# Editing an antibody against sulfite reductase

The target is sulfite reductase from Desulfobacter sp., possibly a single domain of it.

Target sequence: MPEVEFGGESFTVDEDGFIDSYDNWSDNWVNHVKGVEGIEELTDEHRLVIKILQEYYEKNGIAPMVRVLCKVTGFKLKHIYELFPSGPGKGACKMAGLPKPTGCV

Starting Fv, with heavy chain (HC) and light chain (LC) each numbered sequentially: VH: DVQLQESGPGLVKPSQSLSLTCTVTGYSITGPSSWNWIRQFPGNELEWMGYISNNGNTYYNPSLKSRISITRDTSKNQFFLQLNPVTTEDTATYYCARMWKATKDLDYWGQGTLVTVSA VL: DIKMTQSPSLMSASPGEKVTMTCSASSSITNVYWYQQKPRSSPKPWIYLTSFLASGVPARFSGSGSGTSYSLTISSMEAEDAATYYCQQSSSYPFTFGAGTKLEIK

This is the structural model for those sequences.
């Protein structure tokens, strides 16, 4: 499997760039995906989305559906795309360290 | 439902060791969180004592430096505080709490356990 | 260590009044976190990342600020809001709390 290095830390990723194990998530992973997404600044809204995704995933074993993410954050889908250019699945779920799930698309 | 519960002796003699257990239910301590001990003194002042991360790495308040140890048992979903030696100034209510790494908030707290250090 | 200074230490408000309490940091921090504590209870998460309400917190609460100056506001005081409020920073080790603002209902 491919490996990615950031901040002196190595990550094993799948062919789509998702981290191989959620338990390996770290601030360096977040900053790696920030660069891949072309995000200039990580904001508190980014951190809110990451927390909601991670918390849901840890409780349920799957990512939330987009409508649930929008409801809990209070953000419209358009705003999720403004925060994460690749969207809730390939952007937000990836940054949150979740596996590539069907529920985030 | 995530729940944290502190347990341990309520009375400890000066110069001895304080040992507390936090039992976590409804959430695995191996997720992207750190596991914290916070105490509240009789005058209501709150002090962050330290944490153990999901990777097993620890970070301690320098004020407690050589006296504090935080450990865990992932198979029991528990983490532990040891403070040694204690003085009467360590009398406080001790809380365990989860910090979510992404947002750095202490989002779940236990009920707290009063520890009195007295001869 | 970053010292968190809360003001006032004690305040009272009548039902319906706007309440504002402040939290200053001795050096710049990224965010402040607020906790509500009632007697014989643990602190409850109230506001995180400076401005986001914890689950179950009434919409009359808000948080704001940046750098060294932060505040918690209640748009219209209710009796259930009487409690002690603590601010906390997680930007620098050790994490530190303010001494609290005790809010009483008149």
């Amino acid at each position: 499997m491919p490996e990615v290095e950031f901040g002196g830390e190595s990550f094993t990723v799948d062919e789509d760039g998702f981290i191989d194990s959620y338990d390996n998530w770290s601030d360096n992973w977040v900053n790696h995906v920030k660069g891949v997404e072309g995000i200039e600044e990580l904001t508190d809204e980014h951190r809110l989305v990451i927390k909601i995704l991670q918390e849901y995933y840890e409780k349920n074993g799957i990512a939330p559906m987009v409508r649930v993410l929008c409801k809990v954050t209070g953000f419209k889908l358009k705003h999720i795309y403004e925060l994460f250019p690749s969207g809730p699945g390939k952007g937000a779920c990836k940054m949150a360290g979740l596996p590539k799930p069907t529920g985030c698309v | 439902d995530v729940q944290l519960q502190e347990s341990g002796p309520g009375l400890v003699k000066p110069s001895q060791s304080l040992s507390l257990t936090c039992t976590v239910t409804g959430y695995s301590i191996t997720g992207p969180s750190s596991w914290n001990w916070i105490r509240q003194f009789p005058g209501n002042e709150l002090e962050w004592m330290g944490y153990i991360s999901n990777n097993g790495n620890t970070y301690y308040n320098p004020s407690l430096k050589s006296r504090i140890s935080i450990t865990r048992d992932t198979s029991k979903n528990q983490f532990f505080l040891q403070l040694n030696p204690v003085t009467t100034e360590d009398t406080a209510t001790y809380y365990c709490a989860r910090m979510w790494k992404a947002t750095k908030d202490l989002d779940y707290w236990g009920q707290g356990t009063l520890v009195t250090v007295s001869a | 260590d970053i010292k968190m200074t809360q003001s006032p230490s004690l305040m009272s408000a009548s039902p319906g009044e706007k309440v504002t309490m402040t939290c200053s940091a001795s050096s710049s921090i990224t965010n402040v976190y607020w906790y509500q504590q009632k007697p014989r209870s643990s602190p409850k998460p109230w506001i995180y990342l400076t401005s986001f309400l914890a689950s179950g917190v009434p919409a009359r609460f808000s948080g704001s600020g940046s750098g060294t100056s932060y505040s918690l506001t209640i748009s219209s005081m209710e009796a259930e809001d009487a409690a002690t409020y603590y601010c906390q920073q997680s930007s620098s080790y050790p994490f530190t709390f303010g001494a609290g603002t005790k809010l009483e209902i008149k």

All structures here are computed, and every gain, loss or tie in binding is a prediction rather than a measurement.

## HC Y27R/T30I, LC L49G

Does HC Y27R/T30I with LC L49G weaken the interaction with the target?

Prediction: Yes, it is weaker than in the starting design, which remains the reference.

In CDR-H1, HC R27 trades tyrosine's hydrogen bond to target E58 for a salt bridge, while HC I30, like the threonine, only grazes target D23. In CDR-L2, glycine gives up most of LC L49's contact with target D44, a loss that may outweigh the new charge pair.

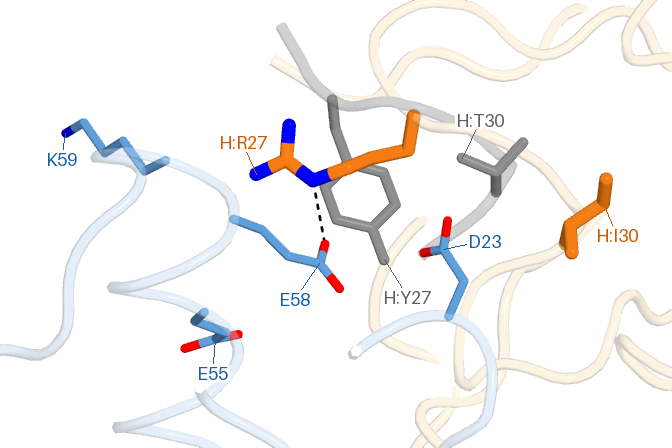
HC Y27R/T30I near target D23 and E58, with old side chains gray, new ones orange and target residues blue. Throughout, dashed lines are the polar contacts of just the one model drawn; the text goes by what most predictions agree on, which may be fewer bonds.

## HC N55K/K101L, LC N31Y

What does HC N55K/K101L with LC N31Y do to the interaction?

Prediction: It tightens it, and this variant becomes the reference.

In CDR-H2, HC K55 replaces an unengaged asparagine, forming a salt bridge with target E9 and a hydrogen bond to the backbone of target N24. In CDR-H3, HC L101 keeps lysine's contact with target W25, offering the ring an uncharged partner. In CDR-L1, asparagine's hydrogen bond to target D44 gives way to LC Y31, which bonds to that residue's backbone and lies against target D44 and R47. Any of these edits could contribute.

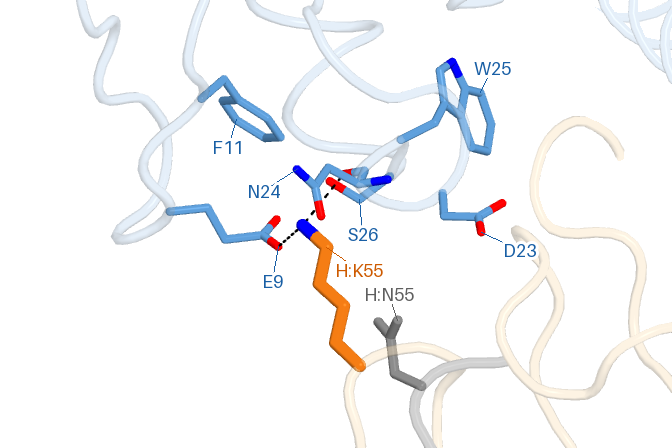
HC N55K near target E9 and N24.

## HC T103Y, LC Y48D

So if I introduce HC T103Y and LC Y48D, does binding go down?

Prediction: Yes, it drops sharply.

In the reference, HC T103 in CDR-H3 rests against target R47 and K51, and framework residue LC Y48 also meets target K51. The variant cannot be placed reliably, so crowding by the new ring and loss of the old one remain guesses.

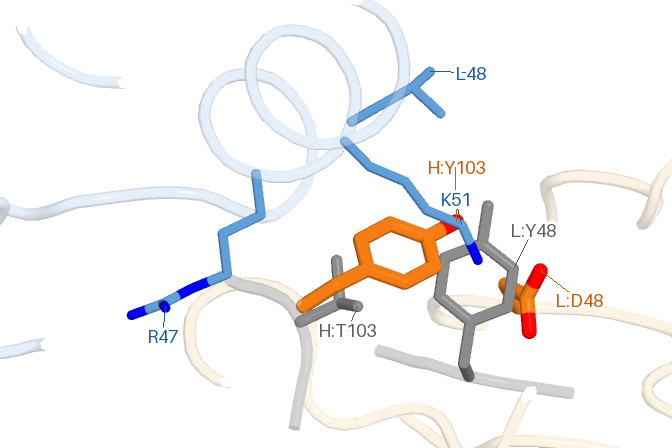
HC T103Y and LC Y48D near target R47, L48 and K51.

## HC S33G/W100F/A102V

Does HC S33G/W100F/A102V weaken the interaction?

Prediction: No, it is essentially unaffected, and the reference stands.

In CDR-H3, HC F100 keeps tryptophan's contacts with target K51, Q54 and E55 but loses target E58 and the hydrogen bond to target Q54. HC V102 extends alanine's contacts from target W25 and I50 to R47 and K51, perhaps compensating. HC position 33 stays uninvolved.

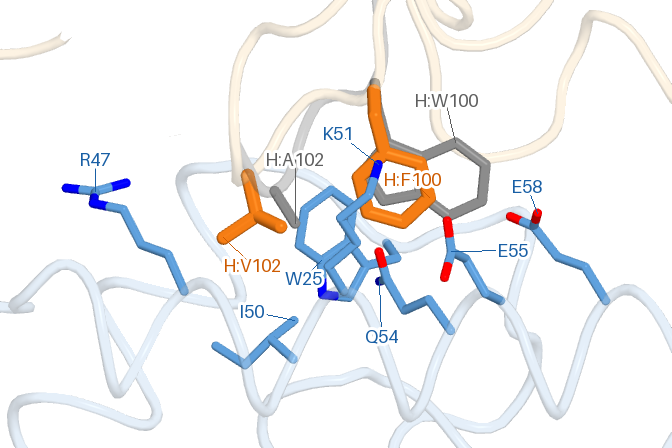
HC W100F/A102V near target W25, I50, K51 and Q54.

## HC A102P, LC Y31R/S51A

What does HC A102P with LC Y31R/S51A do to the interaction?

Prediction: It loosens it greatly.

HC P102 still touches target W25 and I50, but the backbone hydrogen bond to target R47 disappears, plausibly because proline constrains the loop and lacks an amide hydrogen. LC R31 exchanges tyrosine's contacts for a salt bridge with target D44, at the price of sitting near positive target R47. LC S51A removes a faint touch on target D44.

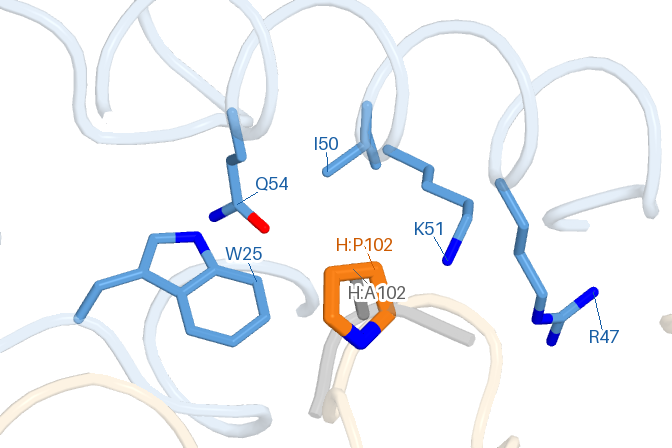
HC A102P near target W25, R47 and I50.

## HC G31N/P32R, LC Y48E

If I introduce HC G31N/P32R and LC Y48E, does binding go down?

Prediction: Yes, steeply.

In CDR-H1, HC N31 loses glycine's faint contact with target D23. HC R32 keeps proline's contacts with target Y22 and W25 and pairs with D23, while LC E48 pairs with target K51. These salt bridges apparently cannot replace a rigid proline and an aromatic ring. HC K55 also leaves target N24.

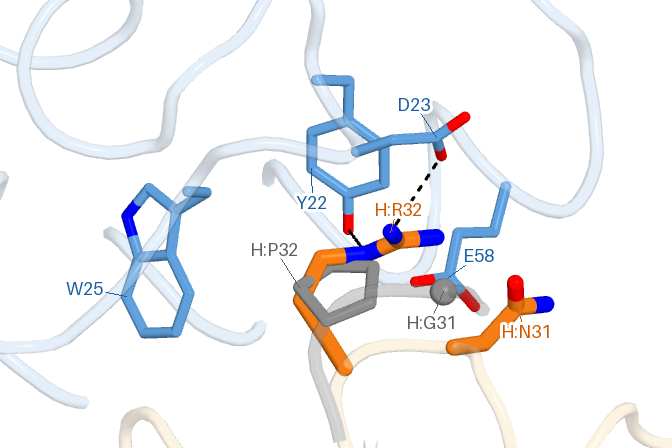
HC G31N/P32R near target Y22, D23 and W25.

## HC Y27N/K55A, LC Y48Q

Does HC Y27N/K55A with LC Y48Q weaken the interaction?

Prediction: Yes, it weakens it severely.

HC N27 preserves the hydrogen bond to target E58 but not the ring's contact. HC A55 reaches neither target E9 nor N24, and LC Q48 merely brushes target L48 and K51. Every edit sheds contact, so none can be singled out.

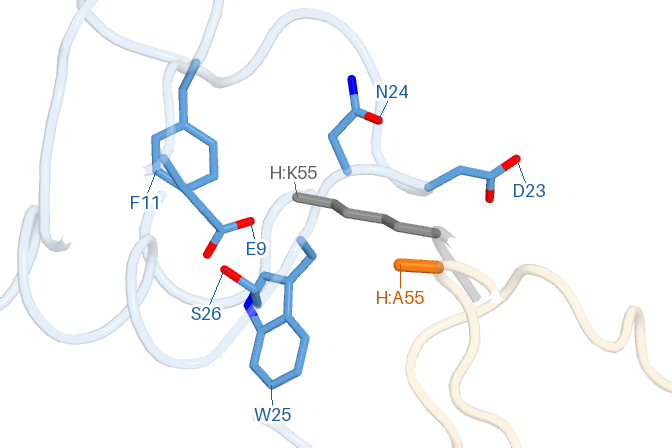
HC K55A near target E9 and N24.

## HC W100Y, LC Y31F/L49Y

What does HC W100Y with LC Y31F/L49Y do to the interaction?

Prediction: It loosens it drastically.

No trustworthy arrangement emerges. The edits replace the tryptophan spanning target K51 to E58, remove the hydroxyl from the tyrosine bonded to target D44, and enlarge the leucine beside target D44 and R47. Phenylalanine was tolerated at HC position 100 in other company, so the smaller ring there need not be the cause.

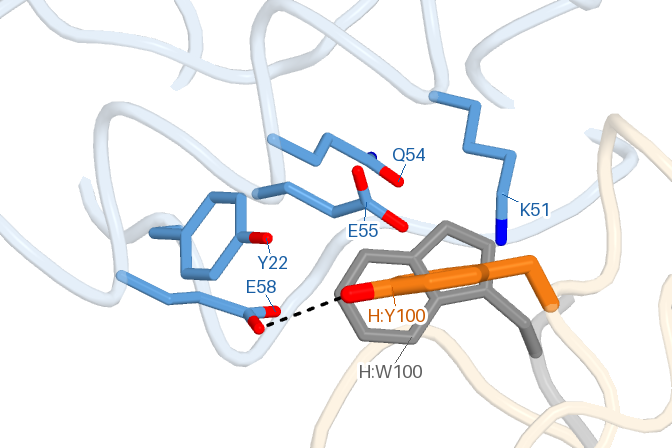
HC W100Y near target K51, Q54, E55 and E58.

## HC P32G/N54E, LC L49I

So if I introduce HC P32G/N54E and LC L49I, does binding go down?

Prediction: Yes, it falls a long way.

Here too the complex is uncertain. Glycine removes the proline ring from target Y22 and W25, and isoleucine reshapes the side chain facing target D44 and R47. In CDR-H2, HC N54 had bonded to the backbone of target D23, an acidic neighbor that may repel glutamate.

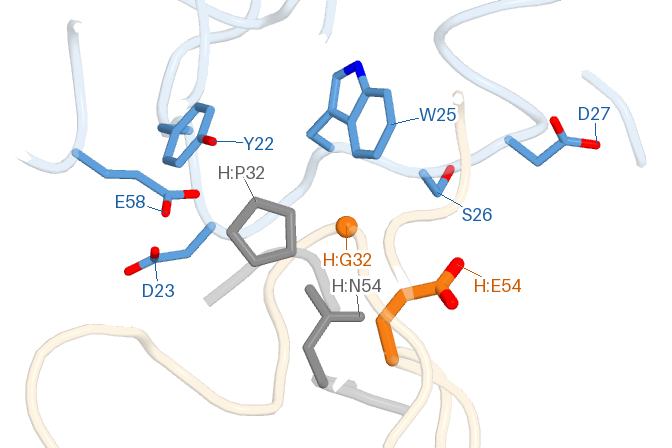
HC P32G/N54E near target Y22, D23 and W25.

## HC T30N/D105E, LC L49I

Does HC T30N/D105E with LC L49I weaken the interaction?

Prediction: Yes, by a wide margin.

HC N30 still only skims target D23, and HC E105 in CDR-H3 keeps the salt bridge to target K51. However, LC I49 retains only target D44, and both it and HC T103 lose target R47, which HC K104's positive charge now approaches. Even conservative swaps seem able to upset the fit around this arginine.

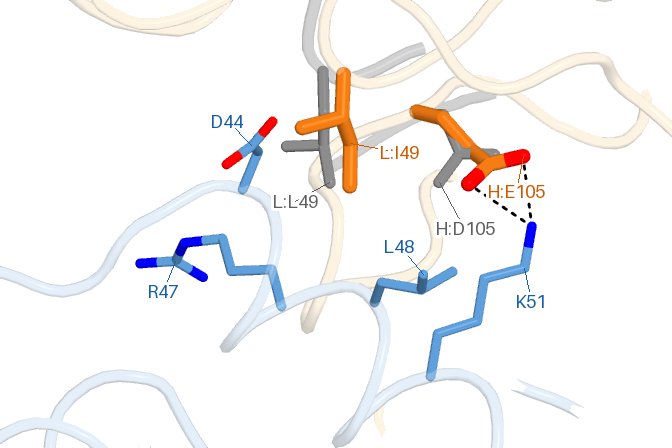
HC D105E and LC L49I near target D44, R47 and K51.

## HC T30H/W100K/L101Q

What does HC T30H/W100K/L101Q do to the interaction?

Prediction: It loosens it substantially.

The variant has no dependable placement from which to read contacts. HC T30 was peripheral, but HC W100 covered the target helix around Q54 and HC L101 met target W25. Flexible polar side chains are probably poor substitutes for those hydrophobic surfaces.

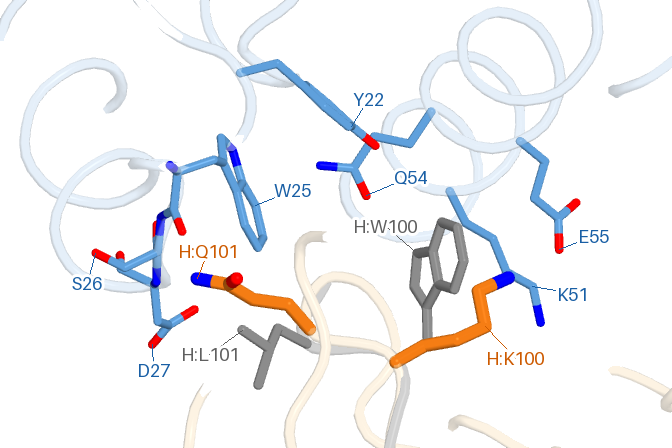
HC W100K/L101Q, overlaid on the reference's pose, near target W25, K51, Q54 and E55.

## HC L101R/K104R

If I introduce HC L101R/K104R, does binding go down?

Prediction: Yes, it drops heavily.

HC R101 stays against target W25 and adds a salt bridge to target D27, which HC R104 also engages, as the lysine did. LC Y48 loses target K51. Neighboring arginines might compete for the aspartate, but the contacts do not explain so large a fall.

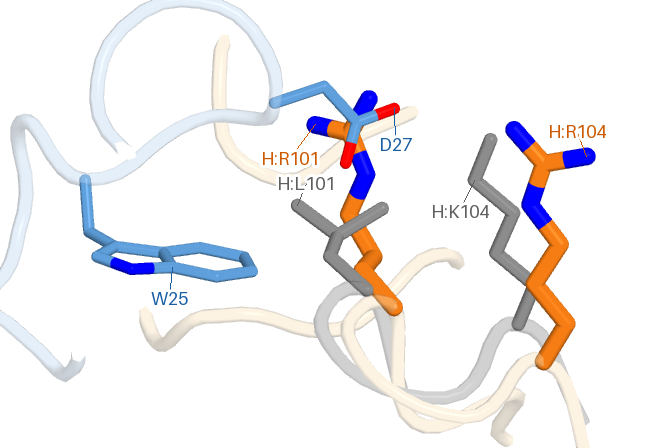
HC L101R/K104R near target W25 and D27.

## HC A102V/D107A, LC T30K

Does HC A102V/D107A with LC T30K weaken the interaction?

Prediction: No, the interaction tightens, and this variant is the new reference.

HC V102 again adds side-chain contact with target R47 and K51 while keeping the backbone hydrogen bond. HC A107 replaces an unengaged CDR-H3 aspartate and brushes target K51. In CDR-L1, LC K30 brings a like charge near target R47, where threonine made no contact. Elsewhere HC R98 pairs with target E58, and LC F52 gains target E45. Valine's fuller fit may help, though it is never tested alone.

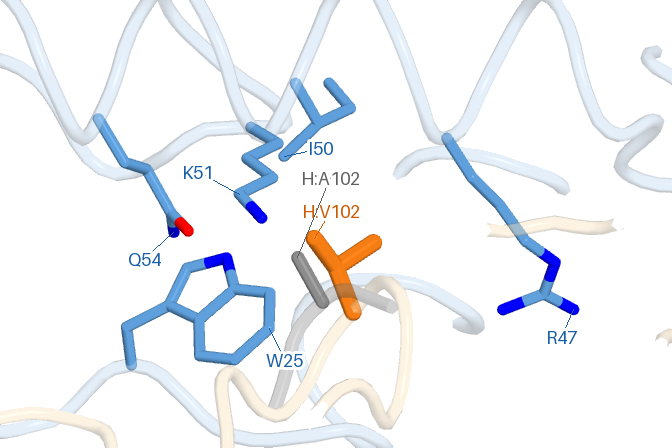
HC A102V near target W25, R47, I50 and K51.

## HC W100V/A107K, LC Y31E

What does HC W100V/A107K with LC Y31E do to the interaction?

Prediction: It loosens it.

HC V100 keeps only target K51 from tryptophan's broad footprint. HC K107 pairs with target E55 but approaches target K51, while LC E31 trades tyrosine's contacts for pairing with target R47 close to target D44. On this mixed surface, each attraction seems to bring a repulsion.

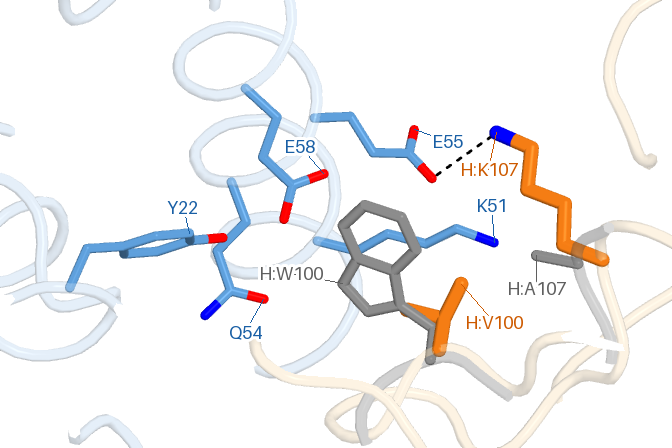
HC W100V/A107K near target K51, Q54, E55 and E58.

## HC T30I/L101Y, LC F52M

So if I introduce HC T30I/L101Y and LC F52M, does binding go down?

Prediction: Yes, it drops a great deal.

HC I30 settles closer against target D23, and HC Y101 keeps leucine's contact with target W25. In CDR-L2, LC M52 holds target D44 and L48 but loses E45. The flat phenylalanine may fit better, though these modest changes leave the size of the drop unexplained.

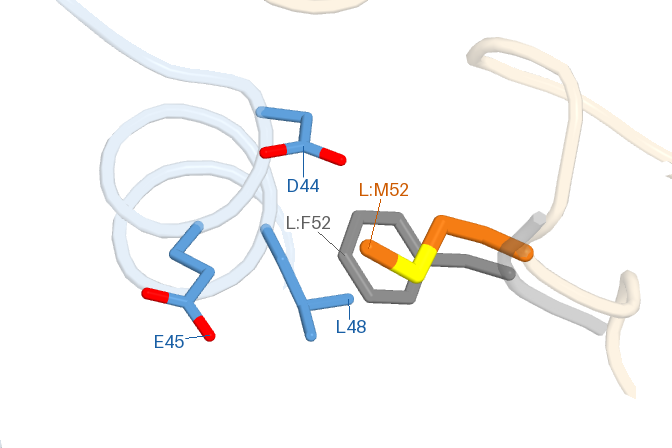
LC F52M near target D44, E45 and L48.

## HC P32K, LC K30R/L49I

Does HC P32K with LC K30R/L49I weaken the interaction?

Prediction: Yes, it weakens it greatly.

HC K32 keeps proline's contacts and bonds to the backbone of target Y22, while LC R30 remains a like charge beside target R47. LC I49 again loses target R47, and HC V102 loses its backbone bond to it. Lost proline rigidity and a poorer fit at the arginine are both plausible causes.

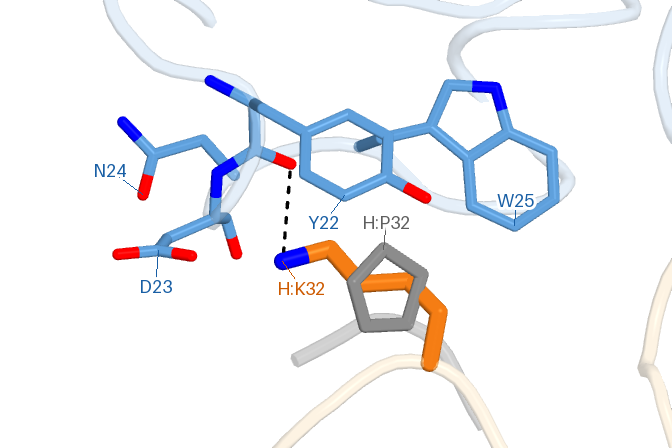
HC P32K near target Y22 and W25.

## HC S34D/L106F

What does HC S34D/L106F do to the interaction?

Prediction: It tightens it, and both edits are carried forward.

Neither HC position 34 in CDR-H1 nor HC position 106 in CDR-H3 contacts the target steadily, before or after. They may support the loops' shape, but the contacts offer no explanation.

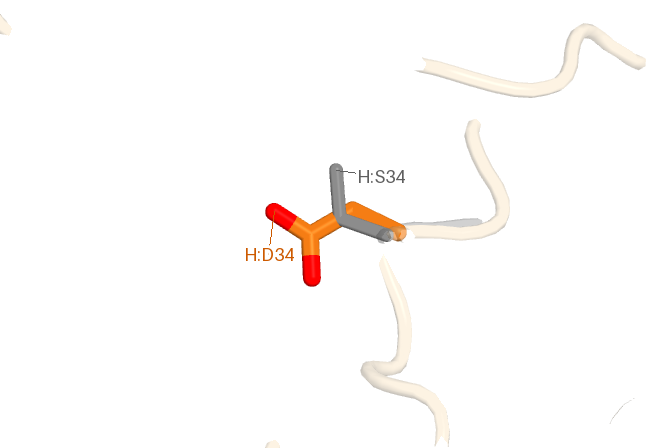
HC S34D, with no target residue close enough to be drawn.

## What this target wants from a binder

That last variant is the best overall, with a confidently modelled interface and far better predicted binding than the start. It carries HC S34D/N55K/K101L/A102V/L106F/D107A and LC T30K/N31Y.

Final sequence: VH: DVQLQESGPGLVKPSQSLSLTCTVTGYSITGPSDWNWIRQFPGNELEWMGYISNKGNTYYNPSLKSRISITRDTSKNQFFLQLNPVTTEDTATYYCARMWLVTKDFAYWGQGTLVTVSA VL: DIKMTQSPSLMSASPGEKVTMTCSASSSIKYVYWYQQKPRSSPKPWIYLTSFLASGVPARFSGSGSGTSYSLTISSMEAEDAATYYCQQSSSYPFTFGAGTKLEIK

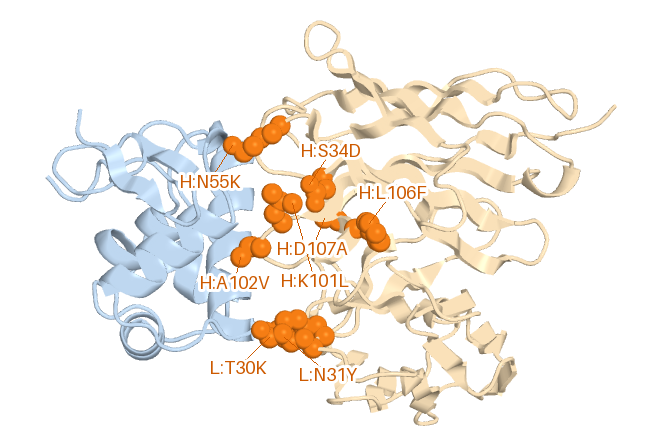
The final complex, target pale blue and binder pale orange, with side chains that differ from the start as orange spheres.

The predictions favor a largely hydrophobic CDR-H3 center: a broad aromatic at HC 100 along target K51, Q54, E55 and E58, leucine at HC 101 against target W25, and valine at HC 102 against target W25 and I50, with its backbone bonded to target R47. HC T103 adjoins target R47 and K51, while HC P32 and Y27 cover target Y22, W25 and E58 between them.

On the light chain, they favor aromatic LC Y31, Y48 and F52, with leucine at LC 49, over the target helix from D44 to K51. The favored salt bridges join HC K55 to target E9, HC R98 to target E58, and HC D105 to target K51.

Because edits came in groups, the cautions are inferences. The predictions disfavor replacing HC P32 or LC L49, putting proline at HC 102, and trading the interface's rings or leucines for charged or small polar side chains, even when a new salt bridge forms.